The target is 8-oxo-dGTP diphosphatase from Halieaceae.

Target sequence: MPNTEPKVSLKVAVGVVVRGTQVCLSRRRAEQHLAGLWEFPGGKIESGETSQEALHRELFEELGILVNASEPLQTVGHDYASRRVELQCWFVTDFSGEPVGKEGQEVTWVAIDECGEYPMPPPNRVILDSLRRRLASGQVK

Starting binder: SEKREELFKYVEKPEDAAFAPMDKYIEENGKSVDDITNSEMKAFMDAAFAPYQPVINEKLKELQ

This is the structural model for those sequences.
Amino acid sequence: MPNTEPKVSLKVAVGVVVRGTQVCLSRRRAEQHLAGLWEFPGGKIESGETSQEALHRELFEELGILVNASEPLQTVGHDYASRRVELQCWFVTDFSGEPVGKEGQEVTWVAIDECGEYPMPPPNRVILDSLRRRLASGQVK
Amino acid sequence: SEKREELFKYVEKPEDAAFAPMDKYIEENGKSVDDITNSEMKAFMDAAFAPYQPVINEKLKELQ
């Protein structure tokens, strides 16, 4: 018997917001699970949105910034027993406004070389490796 | 570290456990996964983590 068709992936847009040699991280609030861990800002892609539209909406909602341009950086997938999750990561260097924690979360700029000192979930480390590779190739102007 | 890896392996259980009630909600309301808002997804995750939270809290203390 053929297997049932797999469920549609749950898709999340993630913003890697860079200024010079620093990246913007946010800290999970005390009310959330895994409080105190740091992460890249982002959120679930919703009905009727492209990944890029969701990215721009989430970065405005979470950080109060208006993204002027974004480029694909990396897609990170993880298979759970019951569903696949796909993180669609975007490189963002062209934005208006200053990032602030619009939802009450702590937000800070961290030197990319120092991000390893911040406790972050494992998918974020894959994202950091992709960022470092992109910056090493000289694609940032 | 070994302790960080242990925590992240442990949290895969509640992360996966969030999807069953989400999928039930989707089916019961004639929705798709795309119709779940980011806020709703966060709520499903928080609820799934609640039974695991005491062990997670102990593991987080070990990282400090």

All structures and binding effects here are computed, not measured, and may be mistaken.

If we make p.Met22Tyr/p.Leu60Trp, do we lose affinity? Yes, predicted affinity falls sharply. Met22, in the binder's first helix, lies against target Leu10 and Arg83, and Leu60, in its second, against target Leu37. The bulkier rings may not fit, but the variant cannot be placed reliably. The starting design remains the incumbent.

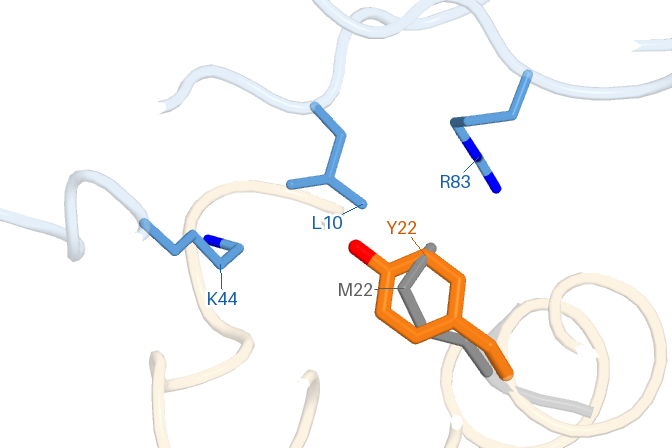
p.Met22Tyr near target Leu10, Lys44 and Arg83, with the old side chain gray, the new one orange and target residues blue. Only one of the repeated predictions is pictured each time, with dashes for its possible hydrogen bonds; only those that persist from model to model count as bonds in the text.

Does p.Val33Leu/p.Met45Tyr reduce affinity? No, predicted affinity increases, and this candidate becomes the incumbent. In the binder's loop, Leu33 keeps valine's contacts with target Val8 and Leu10 and its backbone hydrogen bond to Lys44, while trading Arg83 for packing against Lys44. In the second helix, Tyr45 gives up methionine's contact with target His33. Leucine's longer reach may help, though neither replacement is tested alone.

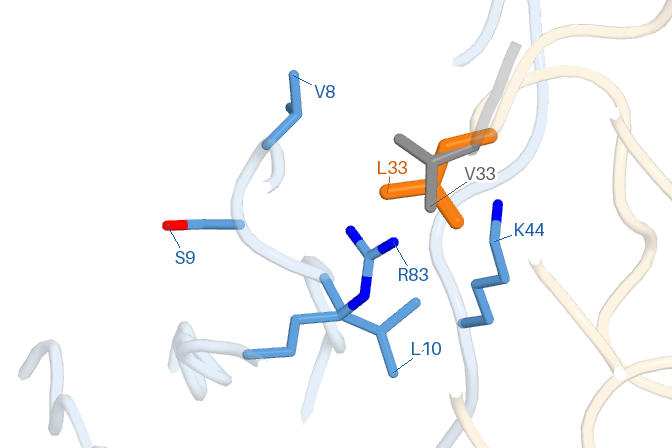
p.Val33Leu with target Val8, Leu10, Lys44 and Arg83.

Does p.Leu7Glu/p.Glu15Asp hold the target more firmly than the incumbent does? No, far less firmly in the prediction. Both sit in the first helix. Leu7 touches target Leu37, whereas Glu7 pairs with target Arg133 in a different binding pose. Asp15 loses glutamate's hydrogen bond and packing with target Tyr80, perhaps because it is shorter.

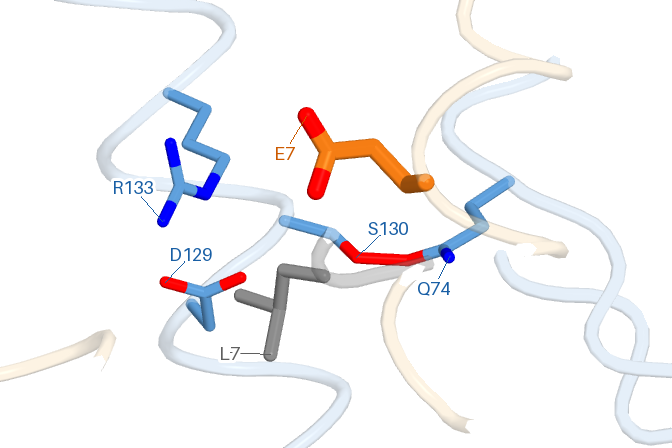
p.Leu7Glu near target Asp129 and Arg133, with the old binder laid onto the new pose.

If we make p.Asn38Ser/p.Phe49Tyr, do we lose affinity? No, we are predicted to gain it, and both second-helix replacements join the incumbent. Ser38 preserves asparagine's hydrogen bonds with target Lys44, Glu46 and Glu58, using less bulk. Ring 49 moves from target His33 and Leu34 to Arg28. Binder Lys42 also gains a salt bridge to target Glu58, and binder Tyr45 reaches target Leu10. Either replacement could be responsible.

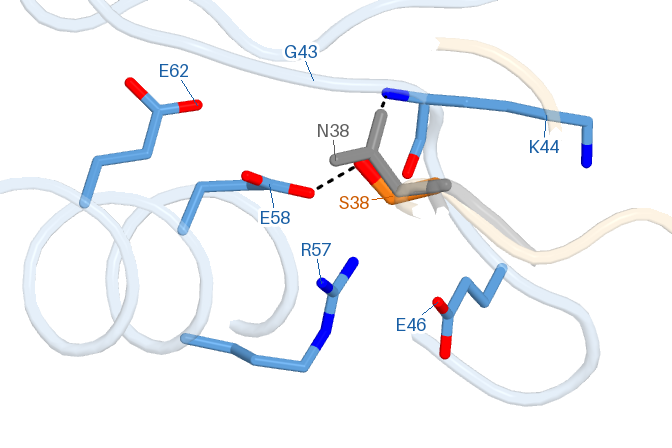
p.Asn38Ser with target Lys44, Glu46 and Glu58.

Does p.Glu12Arg/p.Phe19Tyr reduce affinity? Yes, predicted affinity drops steeply. In the first helix, Arg12 keeps the hydrogen bond to target His78 but leaves Tyr80. Tyr19 retains phenylalanine's contacts with target Tyr80, Arg83 and Val85, adding Leu10. Binder Glu5 loses its salt bridge to target Arg125, so the charge reversal may unsettle this helix.

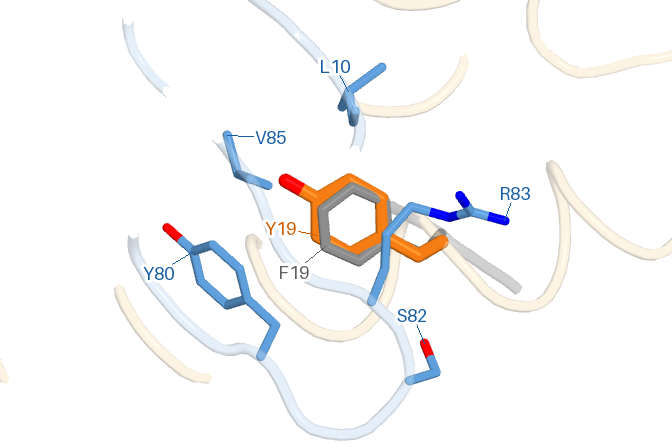
p.Phe19Tyr with target Leu10, Tyr80, Arg83 and Val85.

Is the target bound more firmly with p.Ala17Tyr/p.Gln53Glu? No, the modelled hold is much weaker. First-helix position 17 has no lasting target contact with either side chain. In the second helix, Glu53 shifts glutamine's hydrogen bond from the backbone of target Ala35 to that of Leu34. Binder Asp16 also lets go of target Ser82, which may contribute.

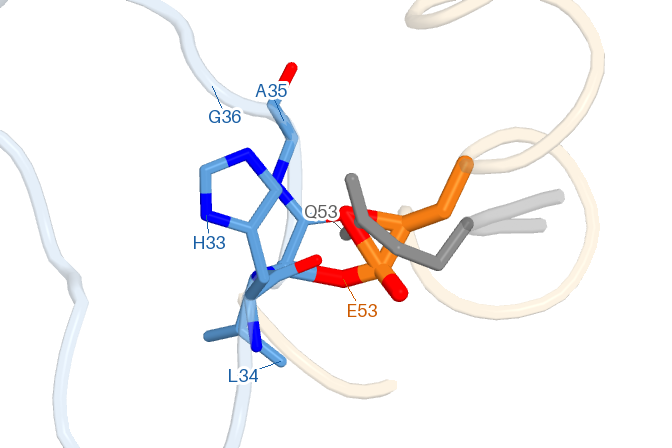
p.Gln53Glu beside target Leu34 and Ala35.

If we make p.Met41Leu/p.Tyr45Met, do we lose affinity? Yes, a great deal by prediction. In the second helix, Leu41 touches target Leu10 and Lys44 as methionine does, but restoring Met45 removes tyrosine's contact with Leu10. The ring may help cover that hydrophobic patch, although branched leucine could also fit less well.

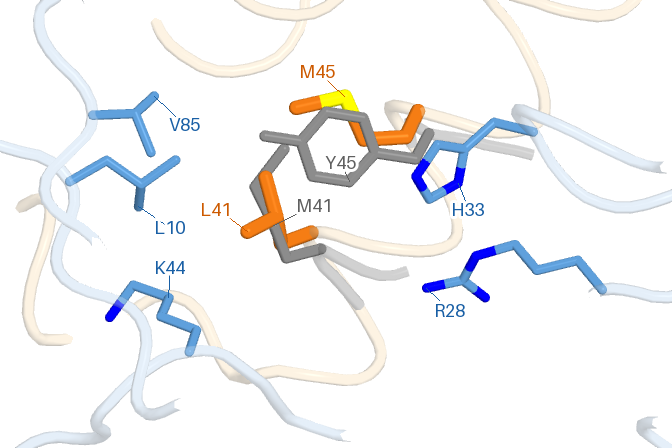
p.Met41Leu/p.Tyr45Met near target Leu10, His33 and Lys44.

Does p.Phe19Val/p.Leu60Glu reduce affinity? Yes, computed affinity decreases greatly. The smaller Val19 still meets target Tyr80 and Arg83 but misses Val85. Glu60 exchanges leucine's contacts with target Gly36 and Pro119 for a salt bridge to Arg27, which apparently cannot offset the lost nonpolar packing.

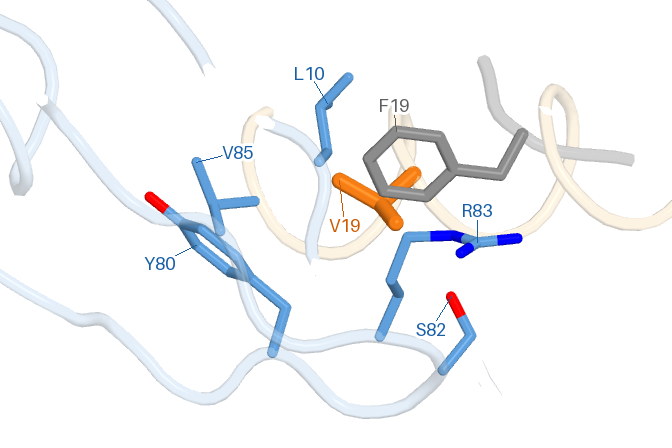
p.Phe19Val with target Tyr80, Arg83 and Val85.

Would p.Glu12Gln/p.Gln53Glu give a firmer hold than the incumbent's? No, the predicted hold is far looser. Gln12 still hydrogen-bonds to target His78 but moves from Tyr80 to Pro122. Glu53 has no stable partner, perhaps because a carboxylate cannot donate a hydrogen bond to the target backbone as glutamine can.

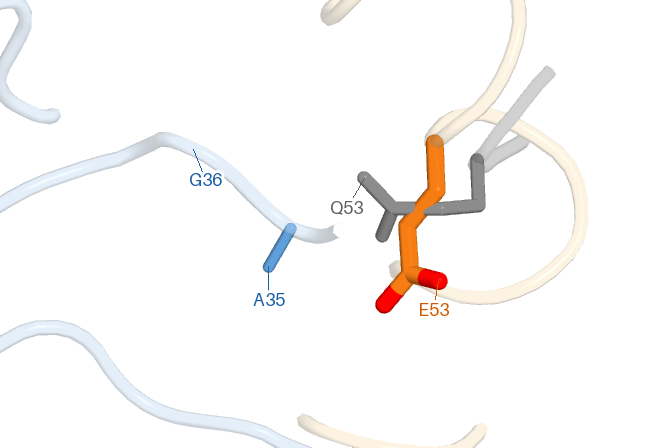
p.Gln53Glu near target Ala35 and Gly36.

If we make p.Ser38Gly/p.Asn57Asp, do we lose affinity? Yes, predicted affinity plunges, and no dependable pose emerges. Second-helix Asn57 only grazes target Ala35, whereas Ser38 hydrogen-bonds with target Lys44, Glu46 and Glu58. Glycine removes the hydroxyl and loosens the backbone, making it the likelier cause.

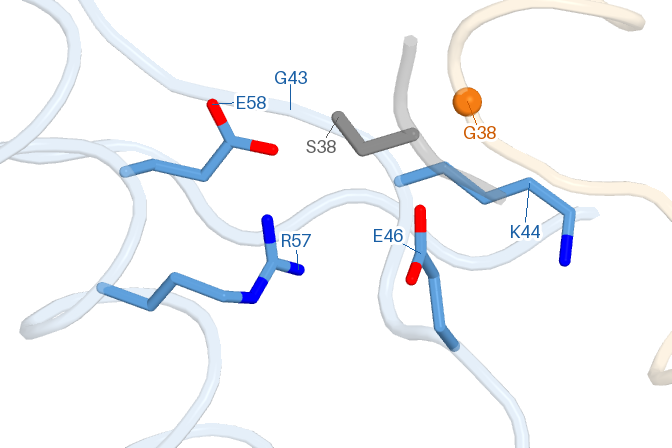
p.Ser38Gly with target Lys44, Glu46 and Glu58.

Does p.Glu15Trp/p.Asp16His reduce affinity? Yes, modelled affinity is much lower. Trp15 gives up a salt bridge to target Arg28 and contact with Tyr80, touching Val85 instead. His16 keeps Tyr80 but loses aspartate's hydrogen bonds to target Ala81 and Ser82. That loop probably suits a compact hydrogen-bond acceptor better than a ring.

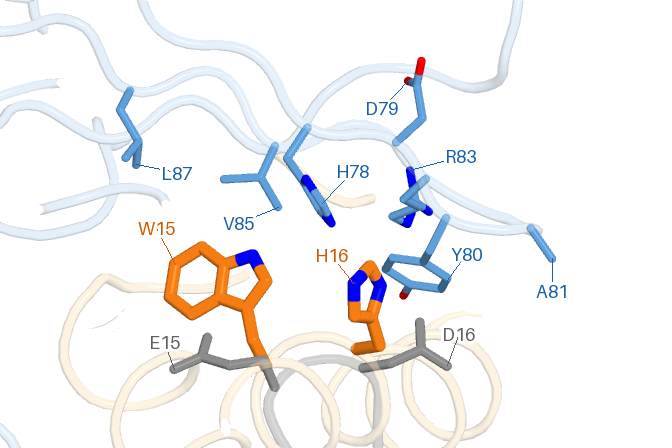
p.Glu15Trp/p.Asp16His near target Tyr80, Ala81 and Val85.

Does p.Arg4Glu/p.Glu40Gln leave the target bound more firmly? No, less firmly in the prediction. First-helix Arg4 only brushes target Gly116 and Glu117, while Glu4 engages Pro119, the Met120 backbone and Arg125. However, binder Glu5 loses Arg125, so the new salt bridge may merely displace the old one. Second-helix position 40 makes no lasting contact either way.

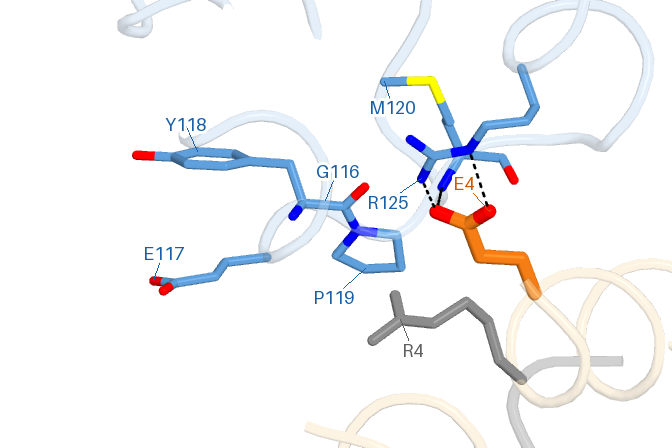
p.Arg4Glu with target Pro119, Met120 and Arg125.

If we make p.Glu5Gln/p.Tyr49Asp, do we lose affinity? Yes, the predicted loss is large, and the pose becomes uncertain. Gln5 lacks the charge that pairs with target Arg125, and Asp49 lacks the ring that rests against target Arg28. Either change could remove an anchor.

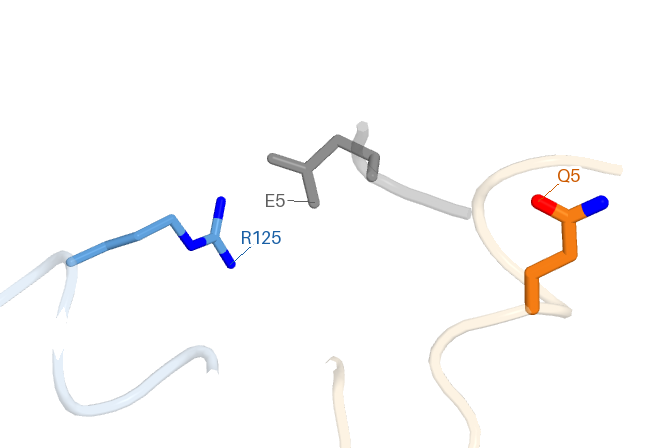
p.Glu5Gln near target Arg125, with the variant laid onto the earlier design's pose.

Does p.Glu12Ile/p.Ile36Met reduce affinity? Yes, predicted affinity falls a long way. Nonpolar Ile12 cannot keep the hydrogen bond to target His78 and hardly reaches Tyr80. In the loop, Met36 retains the backbone bond to target Lys44 but loses isoleucine's packing against it. Both losses may matter.

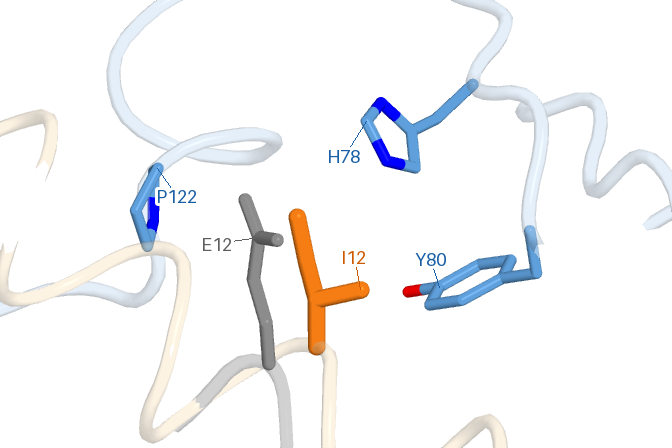
p.Glu12Ile with target His78, Tyr80 and Pro122.

Is the hold any firmer with p.Asp23Leu/p.Ser38Ala? No, it is predicted to be far weaker, with no trustworthy pose. First-helix Asp23 forms salt bridges with target Lys7 and Arg83, which leucine cannot. Alanine, like glycine, leaves position 38 without a polar side chain, so both replacements plausibly hurt.

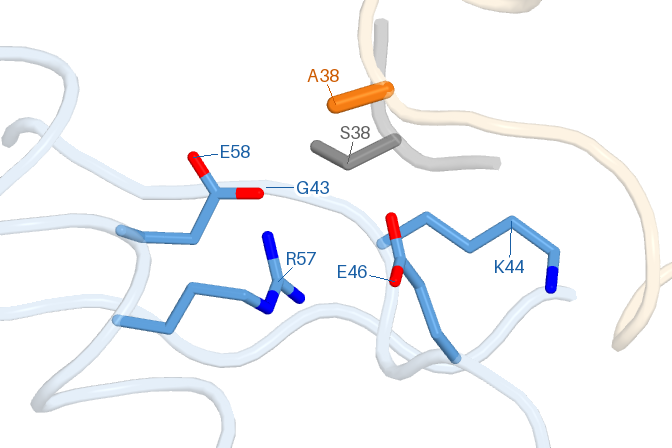
p.Ser38Ala near target Lys44, Glu46 and Glu58, with the variant laid onto the earlier design's pose.

If we make p.Glu5Ala/p.Met41Leu, do we lose affinity? Yes, computed affinity drops heavily. Ala5 forfeits the salt bridge to target Arg125, while Leu41 again keeps target Leu10 and Lys44. The missing charge is the more visible explanation, but both candidates carrying Leu41 fare badly, so it may contribute too.

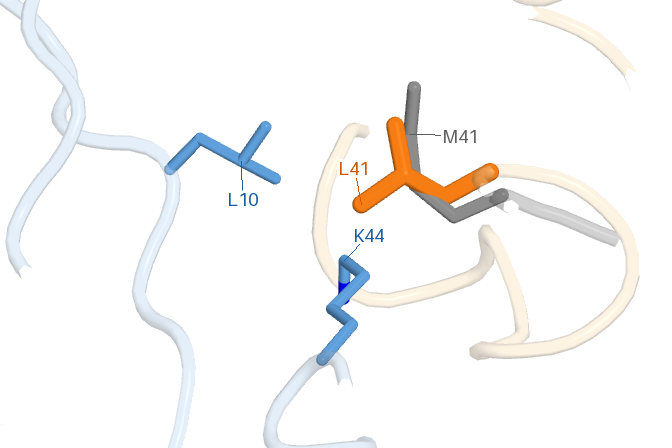
p.Met41Leu with target Leu10 and Lys44.

Does p.Phe8Met/p.Glu12Gln reduce affinity? Yes, predicted affinity decreases greatly. First-helix Phe8 spans target Pro119, Met120, Pro122 and Arg125; methionine keeps Met120 and Pro122 and adds Pro121, but loses the others. Gln12 keeps target Tyr80 but loses His78. A flat ring may suit this proline-rich surface better than a flexible chain.

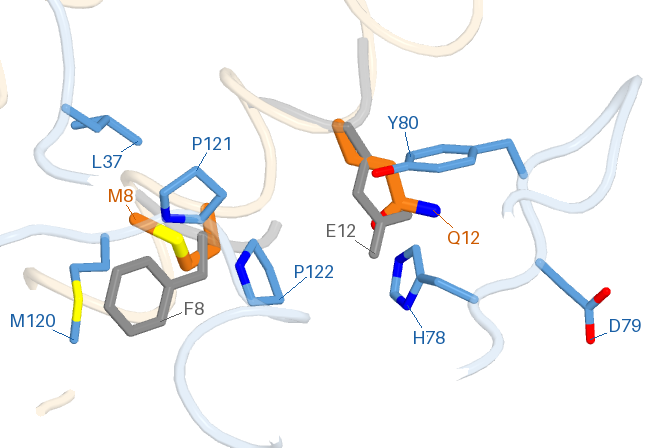
p.Phe8Met/p.Glu12Gln near target His78, Tyr80, Met120 and Pro122.

The best design overall carries p.Val33Leu/p.Asn38Ser/p.Met45Tyr/p.Phe49Tyr. It is predicted to bind far better than the starting design, with a confidently modelled interface.

Final binder: SEKREELFKYVEKPEDAAFAPMDKYIEENGKSLDDITSSEMKAFYDAAYAPYQPVINEKLKELQ

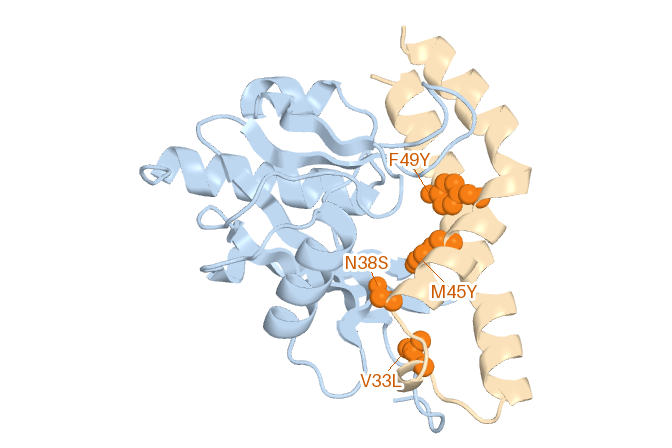
The final complex, with the target pale blue, the binder pale orange and side chains that differ from the start as orange spheres.

Because the replacements come in pairs, preferences at single positions are inferences. In the binder's first helix, the predictions favor phenylalanine at 8 against the target's Pro119 to Pro122 stretch, and at 19 against target Tyr80, Arg83 and Val85. They also favor acidic side chains: Glu5 for target Arg125, Glu12 for His78, Glu15 for Arg28, Asp16 for the Ala81 and Ser82 loop, and Asp23 for Lys7 and Arg83.

In the loop and second helix, they favor binder Leu33, Ile36, Met41 and Tyr45 around target Leu10 and Lys44, with a small hydrogen-bonding side chain at 38 and Lys42 facing target Glu58, Glu62 and Glu103. Binder Tyr49 covers target Arg28, neutral Gln53 bonds to the Ala35 backbone, and Leu60 meets Gly36 and Pro119.

The predictions argue against removing those acids, stripping the polar group from 38, enlarging 22 and 60 together, or trading hydrophobic contacts at 7 and 60 for charges, even when a new salt bridge forms.